# Fitting a nanobody to a response regulator

A phenylalanine sits on a strand of the target, a response regulator from Gammaproteobacteria, just ahead of a pair of prolines. The binder facing it is a 116-residue nanobody. All structures and binding changes here are computed, and none is confirmed by measurement.

Target (possibly one domain of the protein): MKPLQRILHVEDDISIQEVTKLALEVVGGLEITSCDDGQAAIARAHEWQPDLVLLDVMMPGIDGPTTLAKLREQPSTQSIPVVFIPPHSRGC

Starting nanobody: QVQLQESGGGLVQAGGSLRLSCVASGRSLNLITTVWFRQAPGKERKFVAAIQGGYTYYAESVKGRFTISRDNAKNTVHLQMNSLKPEDTAVYYCHSDDLRARKNYWGKGTQVTVSS

Numbering is sequential along each chain, not by an antibody scheme. Every mutation is in the nanobody, and each trial is made on and compared with the baseline, the best design so far.

## Trial 1

Problem: Ala50 in CDR2 grazes target Phe84, while Lys103 in CDR3 has no steady contact. Would A50L + K103S change binding?

Solution: Yes, predicted binding is stronger, and both mutations enter the baseline. Leu50 packs against target Pro65 and Phe84, and Ser103 remains out of contact. Leucine probably fills nonpolar space that alanine leaves empty, though the mutations are not tested separately.

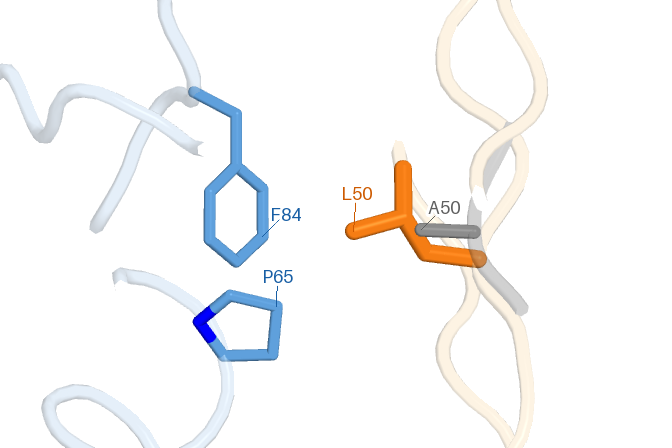
A50L beside target Pro65 and Phe84, with the old side chain gray, the new one orange and target residues blue. Only one of the repeated predictions is pictured each time, with dashes for its possible hydrogen bonds; the text counts only contacts that most of the models share.

## Trial 2

Problem: Tyr55 in CDR2 rests on target Val57, Pro86 and Pro87. Asn104 in CDR3 touches target Arg72 and hydrogen-bonds to the Gln78 backbone. Does Y55R + N104K cost binding?

Solution: Yes, the predicted loss is large, so the baseline stays. The pose shifts, Arg55 retains only Pro86, and Lys104 bonds to the backbone of Arg72 instead. Losing a ring against the prolines and placing positive charge beside arginine could both hurt.

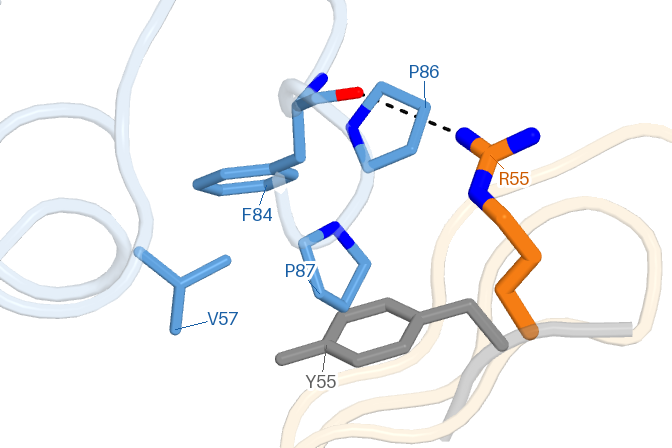
Y55R with target Val57, Phe84, Pro86 and Pro87.

## Trial 3

Problem: Leu50 contacts target Pro65 and Phe84, and Leu99 in CDR3 contacts target Leu4 and Pro81. Is binding up, down or flat after L50Q + L99I?

Solution: Down in the prediction, and neither is kept. Gln50 loses Pro65, while Ile99 meets target Leu52, Pro81 and Val83. Glutamine's polar amide may suit its nonpolar surroundings poorly.

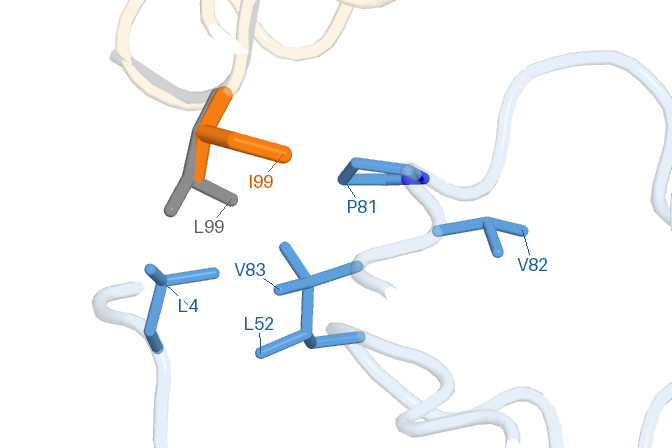
L99I with target Leu4, Leu52, Pro81, Val82 and Val83.

## Trial 4

Problem: Tyr57 in CDR2 lies against target Val57, Met58 and Pro65, and Asn104 bonds to the target's Gln78 backbone. Is binding enhanced by Y57M + N104E?

Solution: No, computed binding is diminished, and the baseline stands. Met57 misses Met58. Glu104 forms a salt bridge with target Arg72 but gives up the backbone bond, and framework Glu44 loses its bridge to target Lys70. The new charge pair apparently cannot offset these losses.

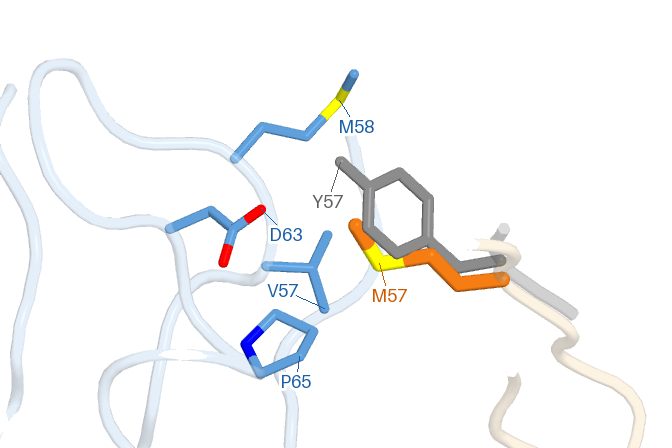
Y57M with target Val57, Met58, Asp63 and Pro65.

## Trial 5

Problem: Thr33 in CDR1 packs against target Phe84, and Tyr55 against target Val57, Pro86 and Pro87. Would T33D + Y55W make the nanobody bind differently?

Solution: Yes, it is predicted to bind more strongly, and both are carried forward. Trp55 keeps tyrosine's partners and adds target Phe84 and Ile85, whereas Asp33 only brushes Val82 and Phe84. The broader ring is a plausible cause, but its share is not isolated.

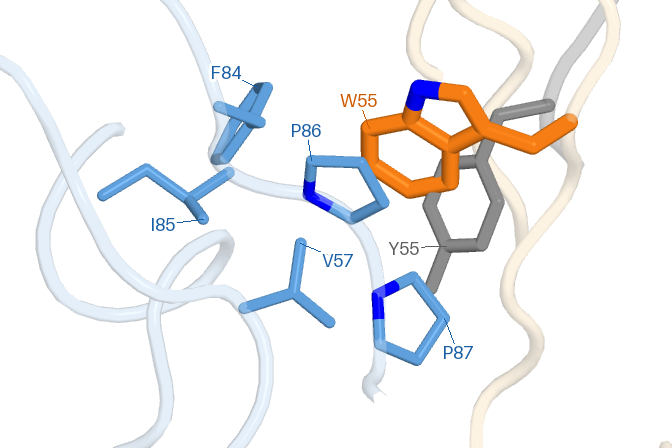
Y55W with target Val57, Phe84, Ile85, Pro86 and Pro87.

## Trial 6

Problem: Leu99 touches target Pro81, and Asn104 hydrogen-bonds to target Arg72 and the Gln78 backbone. Is there a binding cost to L99I + N104R?

Solution: Yes, a heavy one is predicted, and the pair is dropped. Ile99 moves to target Val83. Arg104 keeps the backbone bond but loses the bond to Arg72, whose positive charge may repel it.

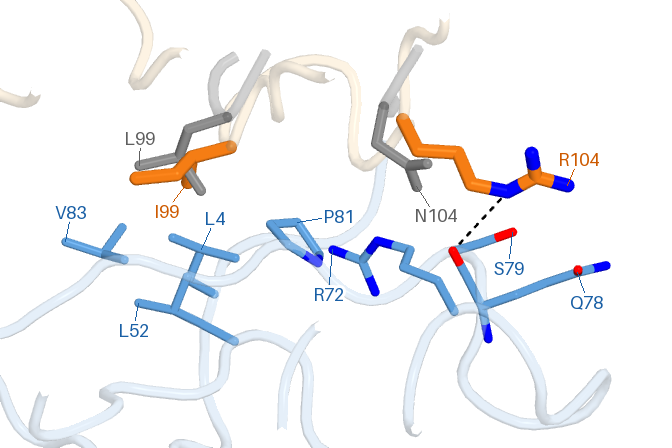
N104R and L99I with target Leu4, Leu52, Arg72, Gln78, Ser79, Pro81 and Val83.

## Trial 7

Problem: Leu50 sits against target Phe84. Arg102 in CDR3 touches target Leu4 and bonds to the Lys2 backbone. Does binding go up, down or stay flat with L50D + R102G?

Solution: Far down, by prediction, leaving the baseline in place. Asp50 still meets Phe84, but burying a charge there is probably costly. Gly102, without a side chain, loses the target's N-terminus and hardly reaches Pro81.

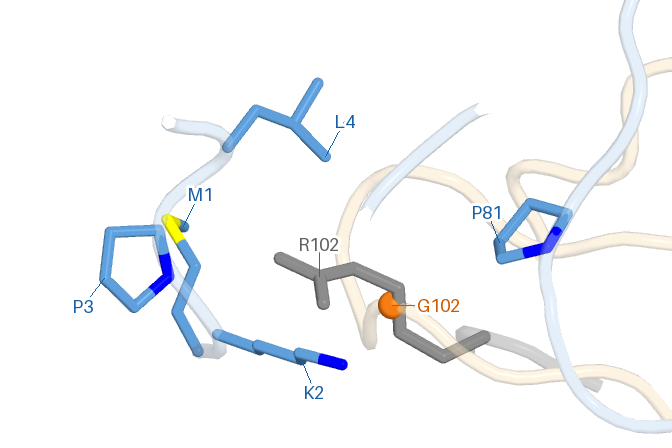
R102G with target Met1, Lys2, Pro3, Leu4 and Pro81.

## Trial 8

Problem: Val35 in CDR1 touches target Phe84, and Tyr57 spans target Val57, Met58, Pro65 and Pro87. Does V35L + Y57R enhance binding?

Solution: No, modelled binding weakens, and neither is adopted. Leu35 adds Pro65, but Arg57 loses both that residue and Met58. Nanobody Phe37 and His95 also leave target Leu68. A flexible, charged chain probably covers this surface less well than a ring.

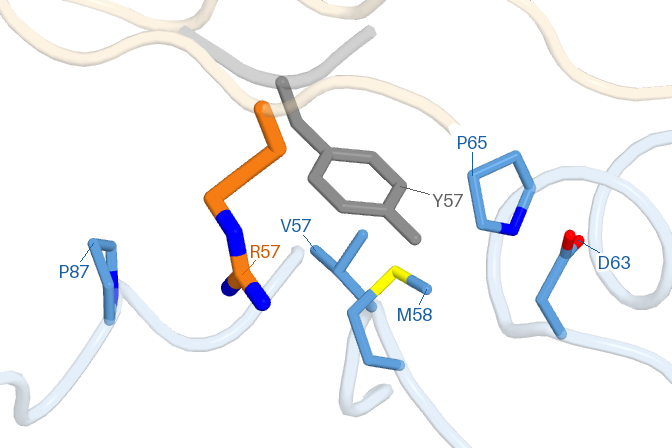
Y57R with target Val57, Met58, Asp63, Pro65 and Pro87.

## Trial 9

Problem: Tyr57 covers that same patch, while His95 in CDR3 contacts target Leu68 and hydrogen-bonds to Arg72. Would Y57Q + H95A alter binding?

Solution: Yes, predicted binding is much weaker, and the baseline is retained. No reliable pose emerges, so new contacts cannot explain the result. Removing rings from two parts of the interface may leave too little support.

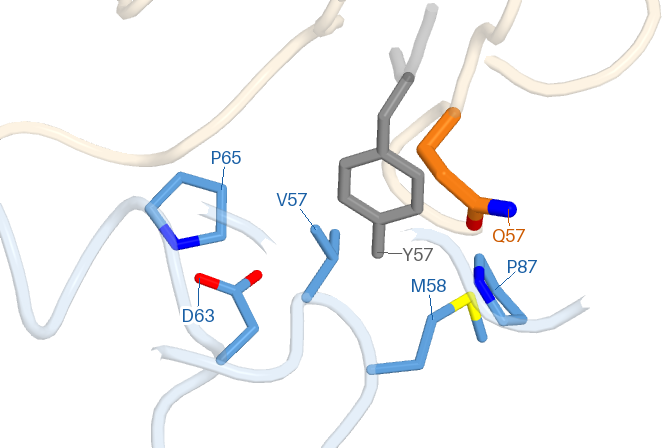
Y57Q with target Val57, Met58, Asp63, Pro65 and Pro87.

## Trial 10

Problem: Leu50 contacts target Phe84, and Arg100 in CDR3 skims target Met1. Does L50W + R100V cost anything in binding?

Solution: No, it gains predicted binding and becomes the baseline. Trp50 spreads over target Val57, Phe84, Pro86 and Pro87, while Val100 remains marginal. Nearby, Trp55 reaches target His88 and Tyr57 reaches Asp63. Fuller nonpolar packing by Trp50 is the likeliest reason, although Val100 may contribute.

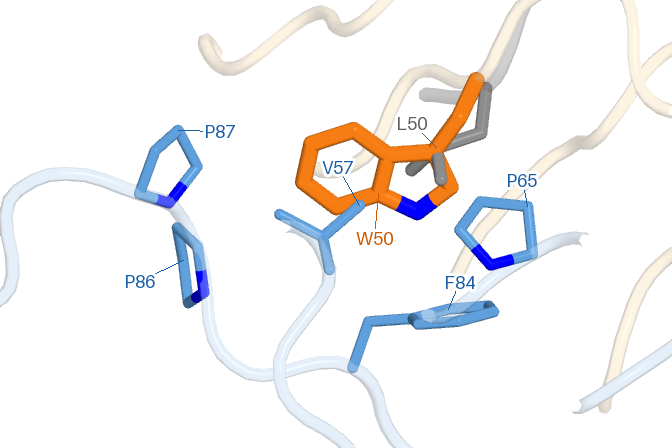
L50W with target Val57, Pro65, Phe84, Pro86 and Pro87.

## Trial 11

Problem: Tyr57 now hydrogen-bonds to target Asp63 and lies on Val57, Met58 and Pro65. His95 engages target Leu68 and Arg72. Up, down or flat after Y57H + H95I?

Solution: Sharply down in the calculation, and both are discarded. The modelled pose is too uncertain to interpret. Histidine has less reach than tyrosine and isoleucine's side chain cannot hydrogen-bond, so either could matter.

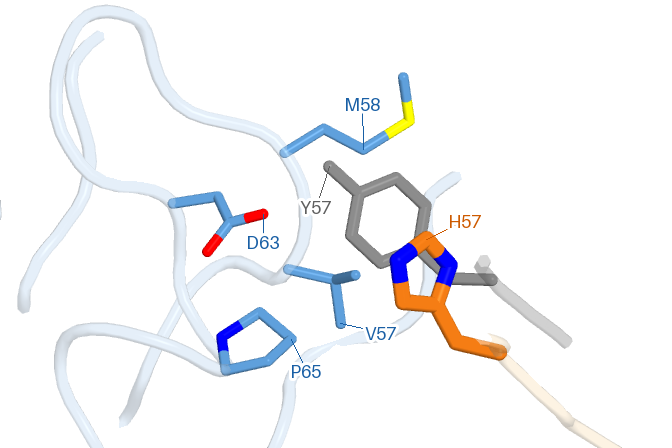
Y57H with target Val57, Met58, Asp63 and Pro65.

## Trial 12

Problem: Ser28 in CDR1 has no lasting target contact, while Asn104 bonds to target Arg72 and Gln78. Is binding enhanced by S28P + N104R?

Solution: No, it is predicted to be greatly diminished, so the baseline holds. There is no trustworthy pose to inspect. Arg104 also features in the loss in trial 6, which casts suspicion on it, but proline might distort CDR1.

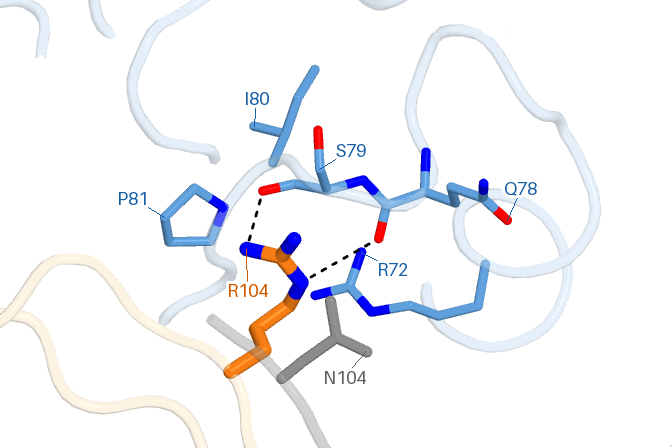
N104R with target Arg72, Gln78, Ser79, Ile80 and Pro81.

## Trial 13

Problem: Trp55 lies on target Pro86 and His88, and Tyr57 on target Val57, Met58, Asp63 and Pro65. Would W55V + Y57N leave binding any different?

Solution: Yes, far weaker in the model, and the pair is set aside. Val55 scarcely meets Pro86, and Asn57 keeps only target Val57. Both seem too short to replace the aromatic surfaces.

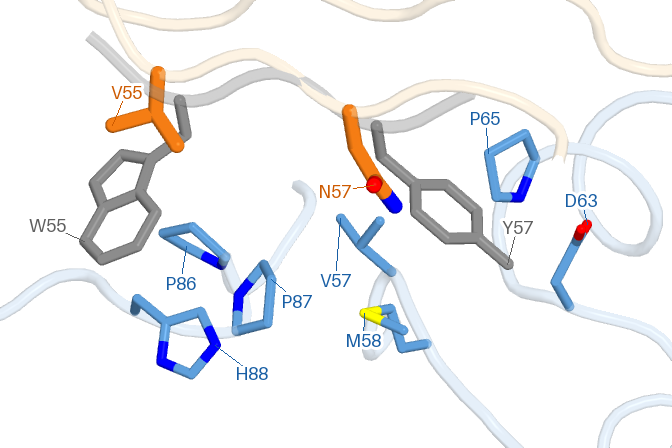
Y57N and W55V with target Val57, Met58, Asp63, Pro65, Pro86, Pro87 and His88.

## Trial 14

Problem: Tyr57 hydrogen-bonds to target Asp63, and Asn104 to target Arg72 and Gln78. Does Y57N + N104Q carry a binding cost?

Solution: Yes, much predicted binding is lost, and the baseline is unchanged. Asn57 touches target Val57 and Met58 but not Asp63 or Pro65. Gln104 keeps the Gln78 bond but not the one to Arg72, suggesting that side-chain length matters even with the same amide.

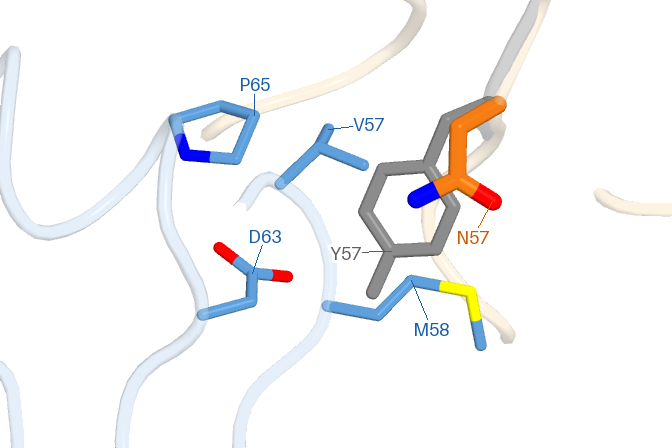
Y57N with target Val57, Met58, Asp63 and Pro65.

## Trial 15

Problem: Leu29 in CDR1 makes no persistent contact, and Leu99 touches target Pro81. Is binding up, down or flat with L29S + L99I?

Solution: Essentially flat, as computed, so the baseline stays. Ser29 remains uninvolved, and Ile99 keeps Pro81 while adding target Leu52. Isoleucine seems tolerated, which points toward its partner mutations as the trouble in trials 3 and 6.

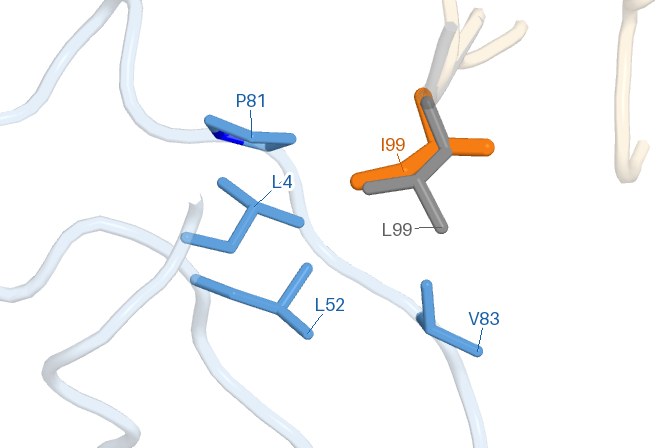
L99I with target Leu4, Leu52, Pro81 and Val83.

## Trial 16

Problem: Tyr57 bonds to target Asp63 amid its nonpolar contacts. Arg102 lies along target Met1, Leu4 and Pro81 and bonds to the Lys2 backbone. Is Y57D + R102N an enhancement?

Solution: No, expected binding falls steeply, and neither is kept. Asp57 retains only target Met58 and may be repelled by Asp63. Asn102 just grazes target Ser79 and Pro81, apparently too short to reach the N-terminus.

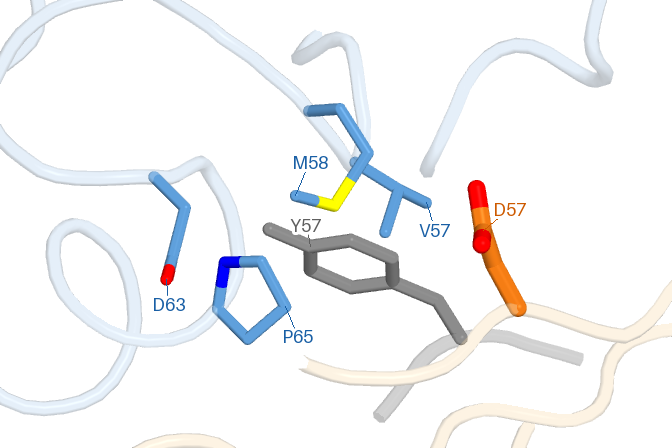
Y57D with target Val57, Met58, Asp63 and Pro65.

## Trial 17

Problem: Trp50 covers target Val57, Phe84, Pro86 and Pro87, while Asn104 links target Arg72 and Gln78. Would W50A + N104S affect binding?

Solution: Yes, the prediction is much weaker, and the baseline remains. Ala50 makes only glancing contact with Phe84, and Ser104 keeps the Gln78 bond but loses Arg72. Trp55 and Tyr57 also shed contacts, hinting that the large ring at 50 supports its neighbors.

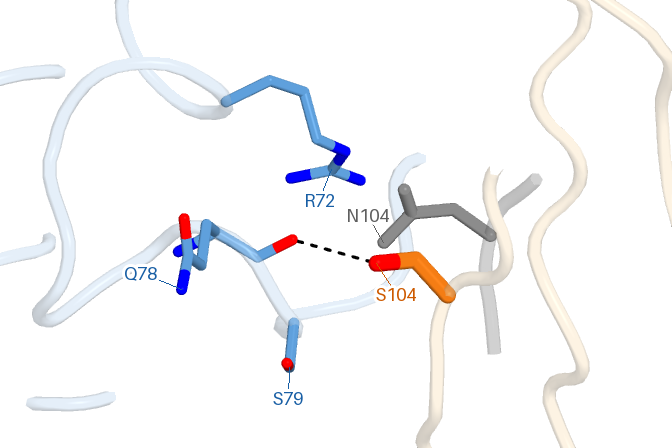
N104S with target Arg72, Gln78 and Ser79.

## Trial 18

Problem: Gln52 in CDR2 bonds to the target's Phe84 backbone, and Tyr57 to target Asp63. Does Q52R + Y57L cost binding?

Solution: Yes, the predicted cost is large, and the pair is not adopted. Arg52 preserves the backbone bond. Leu57 keeps target Val57, Met58 and Pro65 but loses Asp63, and Asn104 loses its bond to target Arg72. Nonpolar packing alone may not replace tyrosine, though Arg52 could share responsibility.

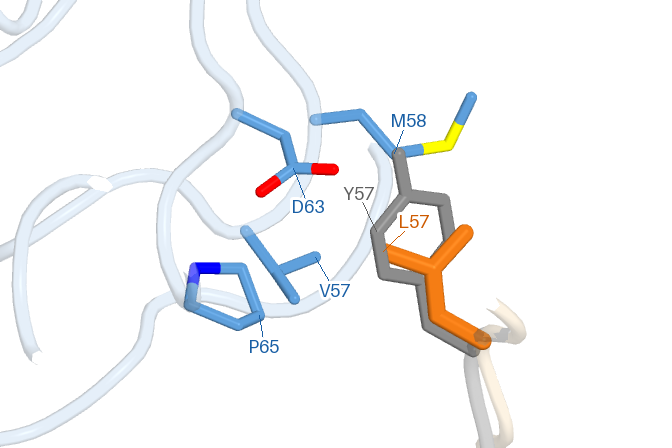
Y57L with target Val57, Met58, Asp63 and Pro65.

## The best design

The design from trial 10 is best overall, carrying T33D + A50W + Y55W + R100V + K103S. It is predicted to bind far better than the starting nanobody, with moderate confidence in the modelled interface.

Final nanobody: QVQLQESGGGLVQAGGSLRLSCVASGRSLNLIDTVWFRQAPGKERKFVAWIQGGWTYYAESVKGRFTISRDNAKNTVHLQMNSLKPEDTAVYYCHSDDLVARSNYWGKGTQVTVSS

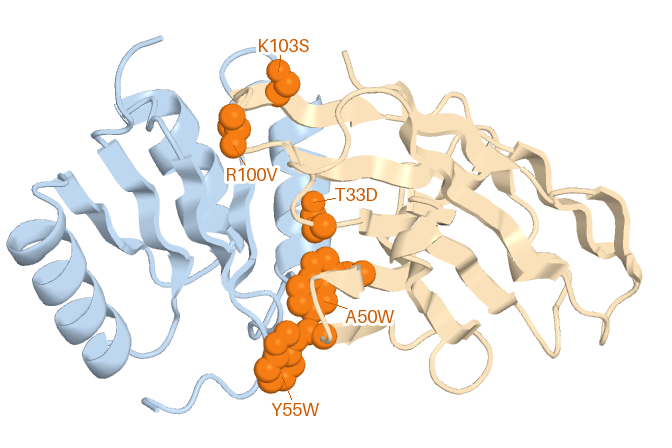
The final complex, with the target pale blue, the nanobody pale orange and side chains that differ from the start as orange spheres.

## What this target wants

The predictions favor broad aromatic side chains in CDR2: Trp50 over target Phe84 and the neighboring prolines, and Trp55 against target Pro86 and His88. They also favor Tyr57, which combines nonpolar packing with a hydrogen bond to target Asp63. Alongside these, Gln52 bonds to the target's Phe84 backbone, and framework Phe37, Phe47 and Glu44 meet the target helix from Pro65 to Lys70.

In CDR3, the favored design surrounds target Arg72 with hydrogen bonds from His95 and Asn104 and a salt bridge from Asp97. The long Arg102 reaches the target's N-terminus, while position 99 appears to accept leucine or isoleucine against target Pro81.

The predictions argue against small or polar residues at 50, loss of the ring at 55, shorter residues at 102 and positive charge at 104. Every tested replacement of Tyr57, His95 or Asn104 accompanies weaker predicted binding, although the paired mutations leave each position's share uncertain.